# Side-chain edits to a minibinder for a DUF2442 protein

The target is a DUF2442 domain-containing protein from Pseudomonadaceae.

Target sequence: MDIKFDSPVKFSMEILEFDERTPSMKVSISLEVRGFKYGFSVVTTLWLECDAFDEFLSALKRRSASILVDMERAFELKIDFSEGSLVWNVSEADLNGGSSLIKGKRPISDDELACLVGAFDSYPKWW

Starting minibinder: SRSLEARLTFNGRAEVPLFGGQPPDEAEVAAIAEASGLSEEEVRAILRYIFRSADEPPPEPLPGDPLPYETIMRLSPETLRRLR

Co-folded model of the target and the binder:
């Protein structure tokens, strides 16, 4: 029941909870980026509006600017069709009023994009 | 109630946390180098790439890095106050 793709980065998303009022869902996201000699991984939980998921998938299918962002705008996954890239942006506020960022991008091929779109499109939505 | 865990890996063998800690000291650099098979100089170069503020320009690209620049930035409270 996970949304997964392995390239150009390793990504997974699992829905943990559902809130009928918004409606929204709590998800666990795992992102792993491997480079030469170093890489990084992120695991985070966050709340997504169901509309944000639907709009992202609709934009992917139209090949238009596609942005998945959580309700607190701390996590962003984007397809930049003009560059042909997958873009991520992850932030964490700390208790001292500062914040930390992980951001970057990778080229995404047509085959990789098809796998990404297929992973999101094949999820059995109930909302 | 959001959680976040982020880690930097070296050659897939050694890891350091990306958020919430101090950068590795020299003893930790040596341990990372030994565990990863990288030289201490290579470990320091990677750490300089990763642990910088948003106001700093990126350093020179790492030798042999085949990928476009991936930026991990850490903002100080001072920098955030200036941006607001």
């Amino acid at each position: 029941m996970d949304i997964k793709f392995d390239s150009p980065v390793k990504f997974s998303m699992e829905i943990l909870e559902f809130d009928e009022r918004t409606p929204s869902m709590k998800v666990s996201i795992s992102l792993e980026v491997r480079g030469f000699k170093y890489g990084f991984s992120v695991v985070t939980t966050l709340w997504l509006e169901c509309d944000a998921f639907d709009e992202f998938l609709s934009a992917l299918k139209r090949r238009s600017a596609s942005i998945l962002v959580d309700m607190e705008r701390a996590f962003e996954l984007k397809i930049d069709f003009s560059e042909g890239s997958l873009v991520w942006n992850v932030s964490e506020a700390d208790l001292n009023g500062g914040s930390s960022l992980i951001k970057g991008k990778r080229p995404i091929s047509d085959d990789e994009l098809a796998c990404l779109v297929g992973a999101f499109d094949s999820y059995p939505k109930w909302w | 109630s959001r959680s976040l865990e982020a880690r930097l890996t070296f050659n897939g063998r050694a890891e350091v946390p990306l958020f919430g800690g101090q950068p590795p000291d020299e003893a930790e650099v040596a341990a990372i180098a030994e565990a990863s098979g990288l030289s201490e100089e290579e470990v320091r170069a990677i750490l300089r790439y990763i642990f910088r503020s948003a106001d700093e320009p990126p350093p020179e690209p790492l030798p042999g890095d085949p990928l476009p620049y991936e930026t991990i930035m850490r903002l100080s409270p001072e920098t955030l106050r200036r941006l607001r």

All structures and binding effects here are model predictions, and experiments might show something different.

## 1. Leu4Val and Gly20Asn

If Leu4Val and Gly20Asn are tested together, they should come out level with the reference, the best design so far, which is still the starting binder. In the binder's first strand, valine keeps leucine's contacts with target Thr44 and Glu92, so the smaller side chain appears sufficient. Asn20, in a loop, only grazes target Glu92. Neither edit is kept.

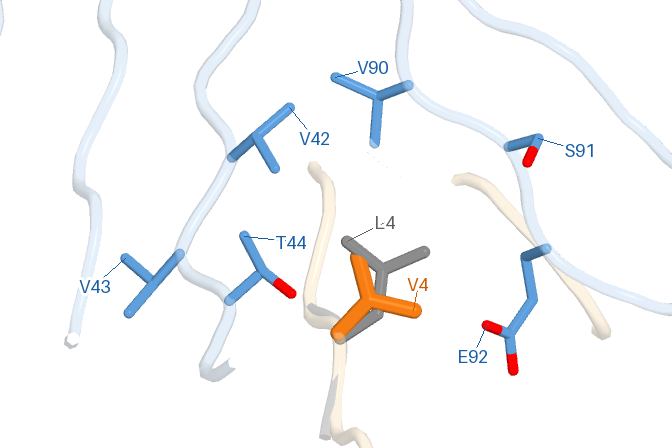
Leu4Val near target Thr44 and Glu92, with the old side chain gray, the new one orange and target residues blue. Dashes in these pictures mark polar contacts in a single prediction; the discussion ignores those that don't recur across predictions.

## 2. Phe19Leu and Glu42Asp

The binder with Phe19Leu and Glu42Asp should bind about as avidly as the reference, which stays. Loop residue Phe19 lies against target Glu92, Ser100, Leu101 and Ile102, whereas leucine reaches only Ile102. In the second helix, Asp42 preserves the salt bridge to target Lys37. Retaining some hydrophobic contact and the negative charge may be enough.

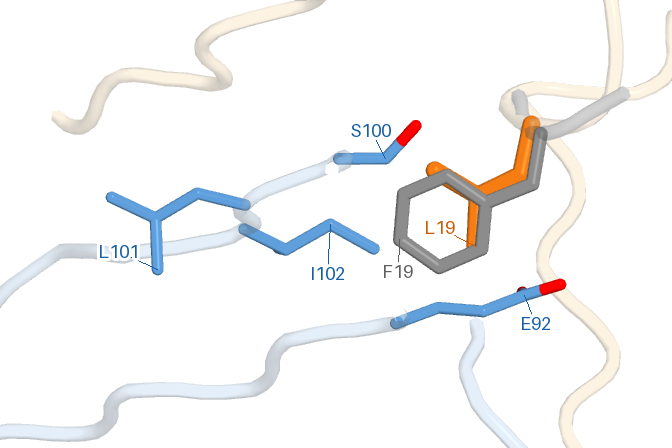
Phe19Leu beside target Glu92, Ser100, Leu101 and Ile102.

## 3. Thr71Ser and Leu80Ala

Thr71Ser with Leu80Ala is predicted to leave the interaction much as it is, and both are set aside. Position 71, in the third helix, hydrogen-bonds to target Lys103 through its backbone, which serine does equally well. Ala80, in the fourth helix, loses leucine's contact with target Gly98, while binder Tyr69 gains one with target Tyr38.

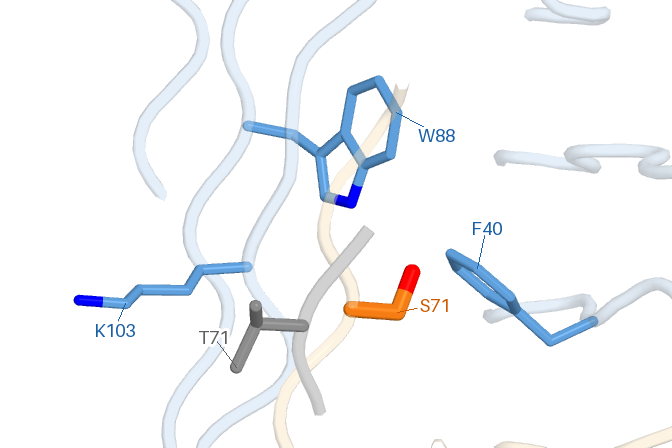
Thr71Ser with target Phe40, Trp88 and Lys103.

## 4. Arg7Phe and Leu18Val

If Arg7Phe and Leu18Val are tested, they should come out far behind the reference, and they are discarded. In the reference, strand residue Arg7 pairs its backbone with target Ser41, and loop residue Leu18 touches target Ile102. The variant cannot be placed reliably on the target, so no new contacts explain the loss, and either edit could be responsible.

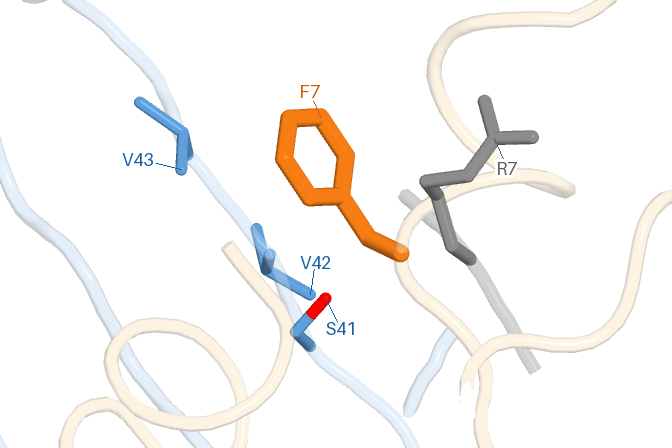
Arg7Phe, laid onto the earlier design's pose, beside target Ser41, Val42 and Val43.

## 5. Glu70Leu and Met73Glu

The binder carrying Glu70Leu and Met73Glu, both in the third helix, should bind about as avidly as the reference. Position 70 trades contact with target Trp88 and a salt bridge to Arg106 for hydrophobic contact with target Tyr38 and Phe40. Glu73 keeps its backbone bond to target Leu101, loses methionine's packing there, and forms a salt bridge with target Lys103. These exchanges may cancel, and neither edit is kept.

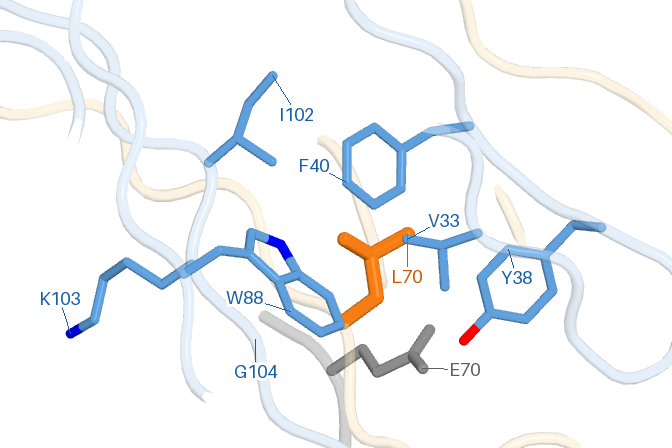
Glu70Leu among target Tyr38, Phe40 and Trp88.

## 6. Leu8Asp and Ile46Leu

Leu8Asp with Ile46Leu is predicted to weaken the interaction greatly, and the pair is dropped. Leu8 in the strand and Ile46 in the second helix both rest against target Tyr38 in the reference; the variant has no trustworthy binding arrangement. Putting a charge against an aromatic surface is the likelier cause, although the edits are not separated.

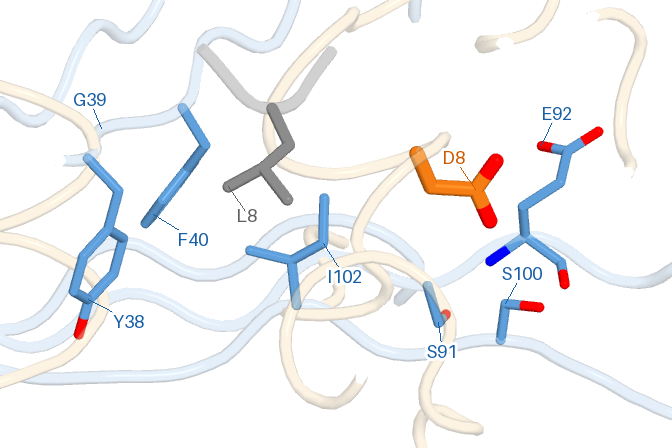
Leu8Asp, laid onto the earlier design's pose, near target Tyr38, Gly39 and Phe40.

## 7. Gly20Asn and Ile50Phe

If Gly20Asn and Ile50Phe are tested, they should come out ahead, and this variant becomes the reference. In the second helix, Ile50 touches target Tyr38, while the larger phenylalanine reaches Phe40 as well. Asn20 only brushes target residues 92 to 95. Binder Phe19 gains target Val90, and binder Leu18 leaves target Ile102. Since Gly20Asn brought no evident gain in step 1, broader aromatic packing is the more plausible explanation, though Phe50 is never tried alone.

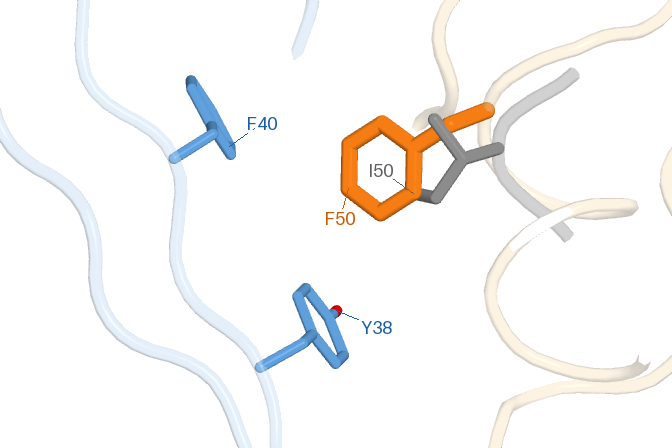
Ile50Phe against target Tyr38 and Phe40.

## 8. Glu60Ala and Pro68Glu

The binder with Glu60Ala and Pro68Glu should match the reference in avidity, so neither edit is adopted. Both loop positions start without lasting target contacts, and Ala60 makes none. Glu68 comes to lie against target Lys105 without forming a salt bridge, while binder Met73 loses its packing with target Lys103. Placing opposite charges near each other seems insufficient here.

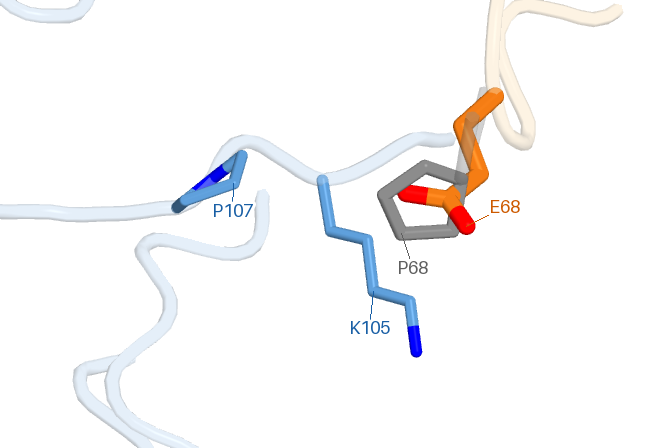
Pro68Glu near target Lys105 and Pro107.

## 9. Arg2His and Ser3Thr

Arg2His with Ser3Thr is expected to leave the interaction essentially unchanged, and the reference stands. Near the binder's N-terminus, Arg2 forms a salt bridge with target Glu92 and bonds to the Ser91 backbone. Histidine instead hydrogen-bonds to target Glu72 and Glu92 and touches Leu46 and Ala74. Thr3 loses serine's side-chain bond to target Thr45 but keeps the backbone pairing, which may matter more.

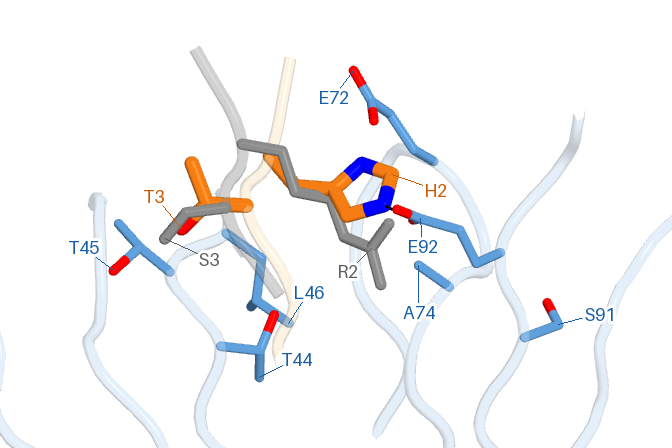
Arg2His and Ser3Thr with target Thr44, Thr45, Glu72 and Glu92.

## 10. Phe19Lys and Leu38Tyr

If Phe19Lys and Leu38Tyr are tested, they should fall behind the reference, and both are rejected. Lysine gives up all of phenylalanine's contacts, with target Val90, Glu92 and Ser100 to Ile102. Binder Tyr38, in a loop, keeps leucine's contact with target Lys37 and adds a bond to its backbone, but binder Arg2 loses its salt bridge to target Glu92. Given that leucine was tolerated at position 19, the loss of hydrophobic cover probably contributes.

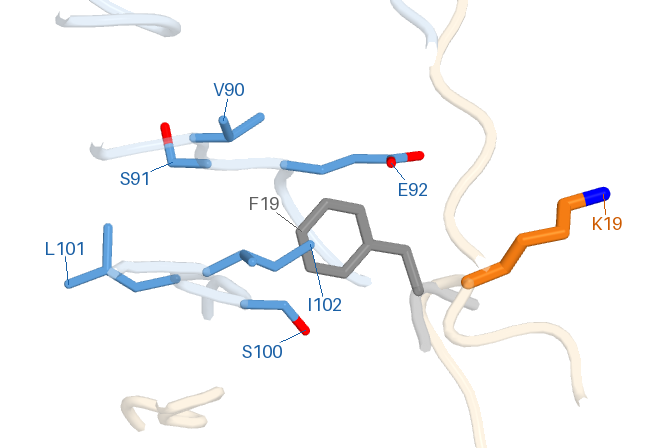
Phe19Lys near target Val90, Glu92, Leu101 and Ile102.

## 11. Leu62Tyr and Leu80Val

The binder with Leu62Tyr and Leu80Val should bind about as avidly as the reference, which is retained. Loop position 62 stays clear of the target with either side chain, and Val80 keeps the contact with target Gly98. Together with the alanine of step 3, this suggests that position 80 contributes little.

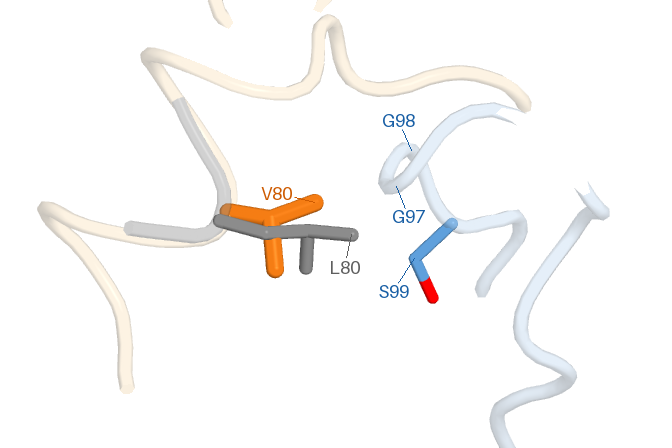
Leu80Val beside target Gly97, Gly98 and Ser99.

## 12. Leu4Val and Gly21Leu

Leu4Val with Gly21Leu is predicted to strengthen the interaction, and both enter the reference. Val4 touches target Thr44 but no longer Glu92. Loop residue Gly21 had no stable contact, whereas leucine settles against target Val90, Ser91, Glu92 and Ile102. The binder also repositions: its Ala6 meets target Phe40 and Val42, its Leu8 moves from target Tyr38 to Phe40, and its Phe19 leaves target Val90. Because Leu4Val showed no benefit in step 1, Leu21 covering this partly hydrophobic patch is the likelier source of the gain, though it is not isolated.

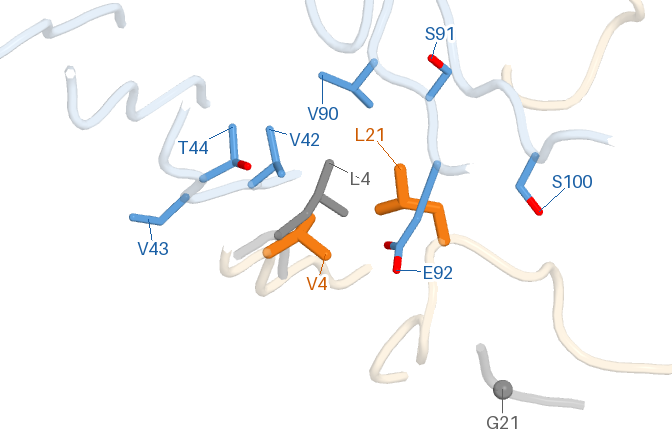
Leu4Val and Gly21Leu with target Thr44, Val90, Ser91 and Glu92.

## 13. Tyr69Trp and Glu70Phe

If Tyr69Trp and Glu70Phe are tested, they should come out behind the reference, and neither is kept. In the reference, binder Tyr69 only skims target Pro107, and Glu70 now has no persistent contact. Trp69 touches target Lys105 and pairs with its backbone, while Phe70 reaches target Phe40, Trp88 and Ile102. However, the binder moves, breaking the backbone pairing of its Ser3 with target Thr45 and the salt bridge of its Arg2 with target Glu92. The new packing may come at the strand's expense.

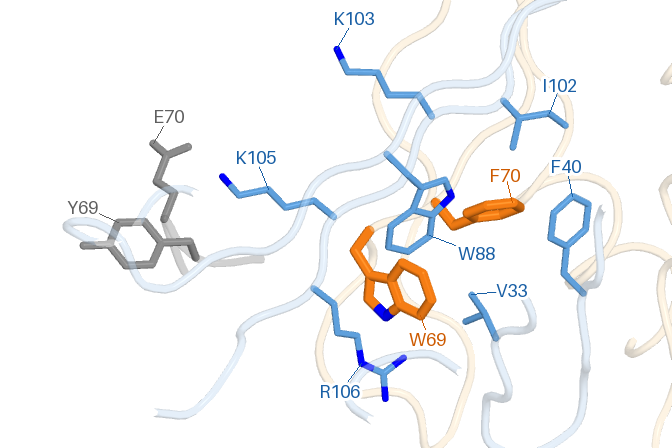
Tyr69Trp and Glu70Phe near target Phe40, Trp88, Ile102 and Lys105, with the old binder laid onto the new pose.

## 14. Pro57Glu and Pro59Ala

The binder with Pro57Glu and Pro59Ala should bind more avidly than the reference, and replaces it. Neither new loop residue holds a contact with the target, and Pro59's packing against target Gly104 and Lys105 is lost. The gains lie nearby, where binder Arg52 pairs its backbone with target Leu101, and the backbones of binder Ala54 and Glu56 bond to target Lys103. Proline restricts backbone angles, so removing one or both may let the loop settle along this target strand.

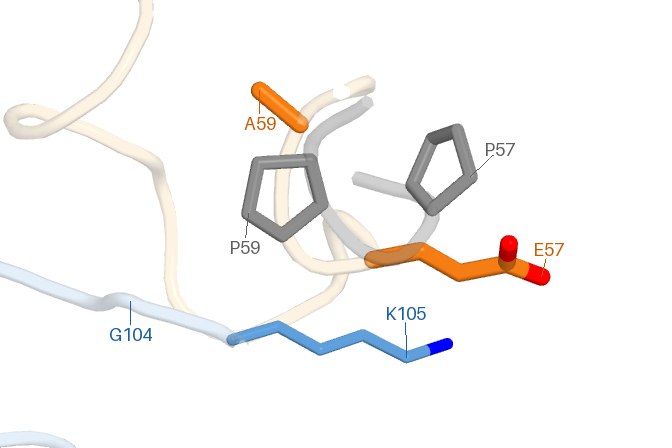
Pro57Glu and Pro59Ala near target Gly104 and Lys105.

## 15. Leu8Phe and Glu70Val

Leu8Phe with Glu70Val is predicted to weaken the interaction severely, and both are discarded. Phe8 touches target Phe40, as leucine did. Position 70 goes from glancing contact with target Ser82 and Glu83 to packing against target Val33, Phe40 and Trp88. As in step 13, the binder is displaced, its Ser3 unpairs from target Thr45 and its Val4 leaves target Thr44. A hydrophobic residue at 70 may favor a competing arrangement in these later designs, although leucine was tolerated in step 5, and Phe8 could share the blame.

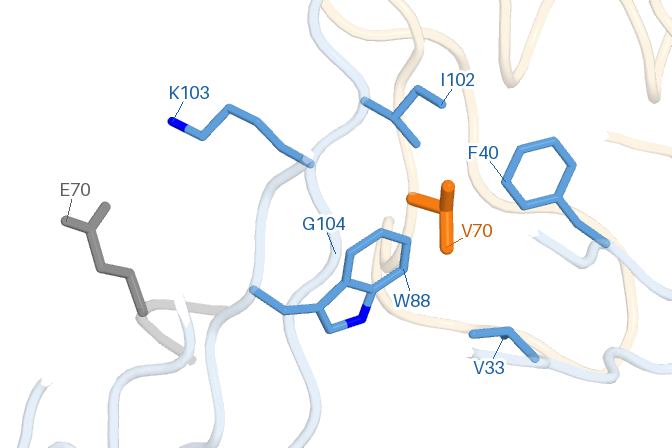
Glu70Val near target Val33, Phe40 and Trp88, with the old binder laid onto the new pose.

## 16. Ala54Gln and Leu62Phe

If the loop edits Ala54Gln and Leu62Phe are tested, they should trail the reference, which stays. Gln54 keeps the backbone bond to target Lys103. Leu62 by now rests on target Tyr38, but phenylalanine lies against Phe36 and Lys37 instead. Binder Asp65 loses its hold on target Tyr38, and binder Arg52 unpairs from target Leu101. These losses seem to outweigh a new salt bridge between binder Glu57 and target Lys105.

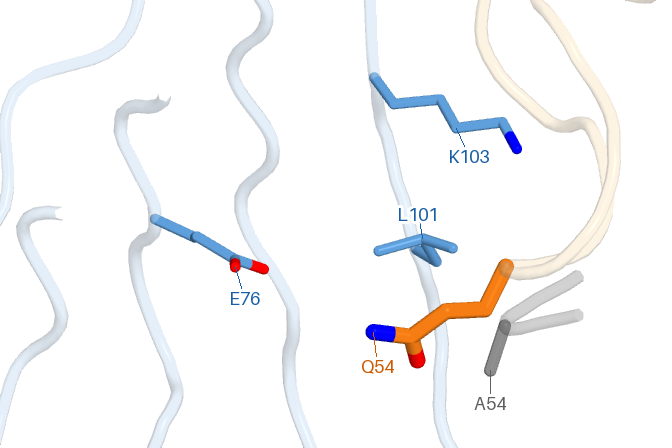
Ala54Gln with target Glu76, Leu101 and Lys103.

## 17. Glu5Tyr and Pro58Leu

The binder with Glu5Tyr and Pro58Leu should bind less avidly than the reference, so neither edit is kept. Tyr5 maintains the strand's backbone pairing with target Val43. In the loop, Leu58 loses proline's contact with target Lys105, and binder Arg52 again unpairs from target Leu101. This proline may help position the loop, although an effect of Tyr5 cannot be excluded.

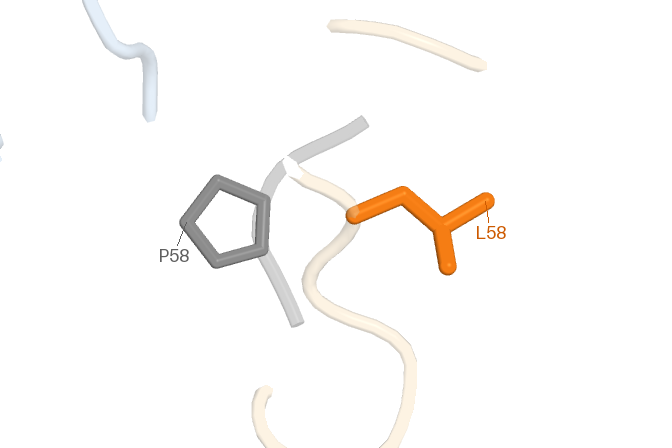
Pro58Leu, with the old binder laid onto the new pose and no target residue close enough to be drawn.

## The final design and what the target favors

The best design is that of step 14, carrying Leu4Val, Gly20Asn, Gly21Leu, Ile50Phe, Pro57Glu and Pro59Ala. It is predicted to bind far better than the starting binder, with a confidently modelled interface.

Final sequence: SRSVEARLTFNGRAEVPLFNLQPPDEAEVAAIAEASGLSEEEVRAILRYFFRSADEEPAEPLPGDPLPYETIMRLSPETLRRLR

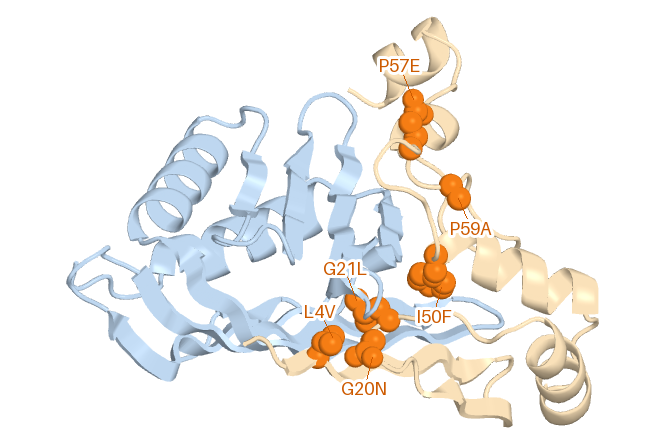
The final complex, with the target pale blue, the binder pale orange and side chains that differ from the start as orange spheres.

The predictions favor a binder that engages the target's backbone in two places. Binder residues 3, 5, 7, 9 and 11 pair along target Thr45 to Lys37, and the loop from 52 to 56 bonds to target Leu101 and Lys103. That loop fares best with Glu57 and Ala59 in place of prolines, and with Pro58 retained.

The favored packing is hydrophobic. Binder Phe50 spans target Tyr38, Phe40, Trp88 and Ile102, supported by the aliphatic Leu8 and Leu18 on Phe40, and Ile46 and Leu62 on Tyr38. Binder Leu21 covers target Val90 and Ile102. Around these, complementary charges suit the target: binder Arg2 for Glu72 and Glu92, an acid at 42 for Lys37, and Asp65 for Arg106.

The predictions disfavor variants with aspartate or phenylalanine at binder position 8, lysine at 19, or phenylalanine at 7 together with valine at 18. In the later designs, they also disfavor phenylalanine at 62 and hydrophobic residues at 70. Each was tried with a second edit, so individual blame is uncertain. More generally, added contacts are not predicted to pay when they come with broken backbone pairing.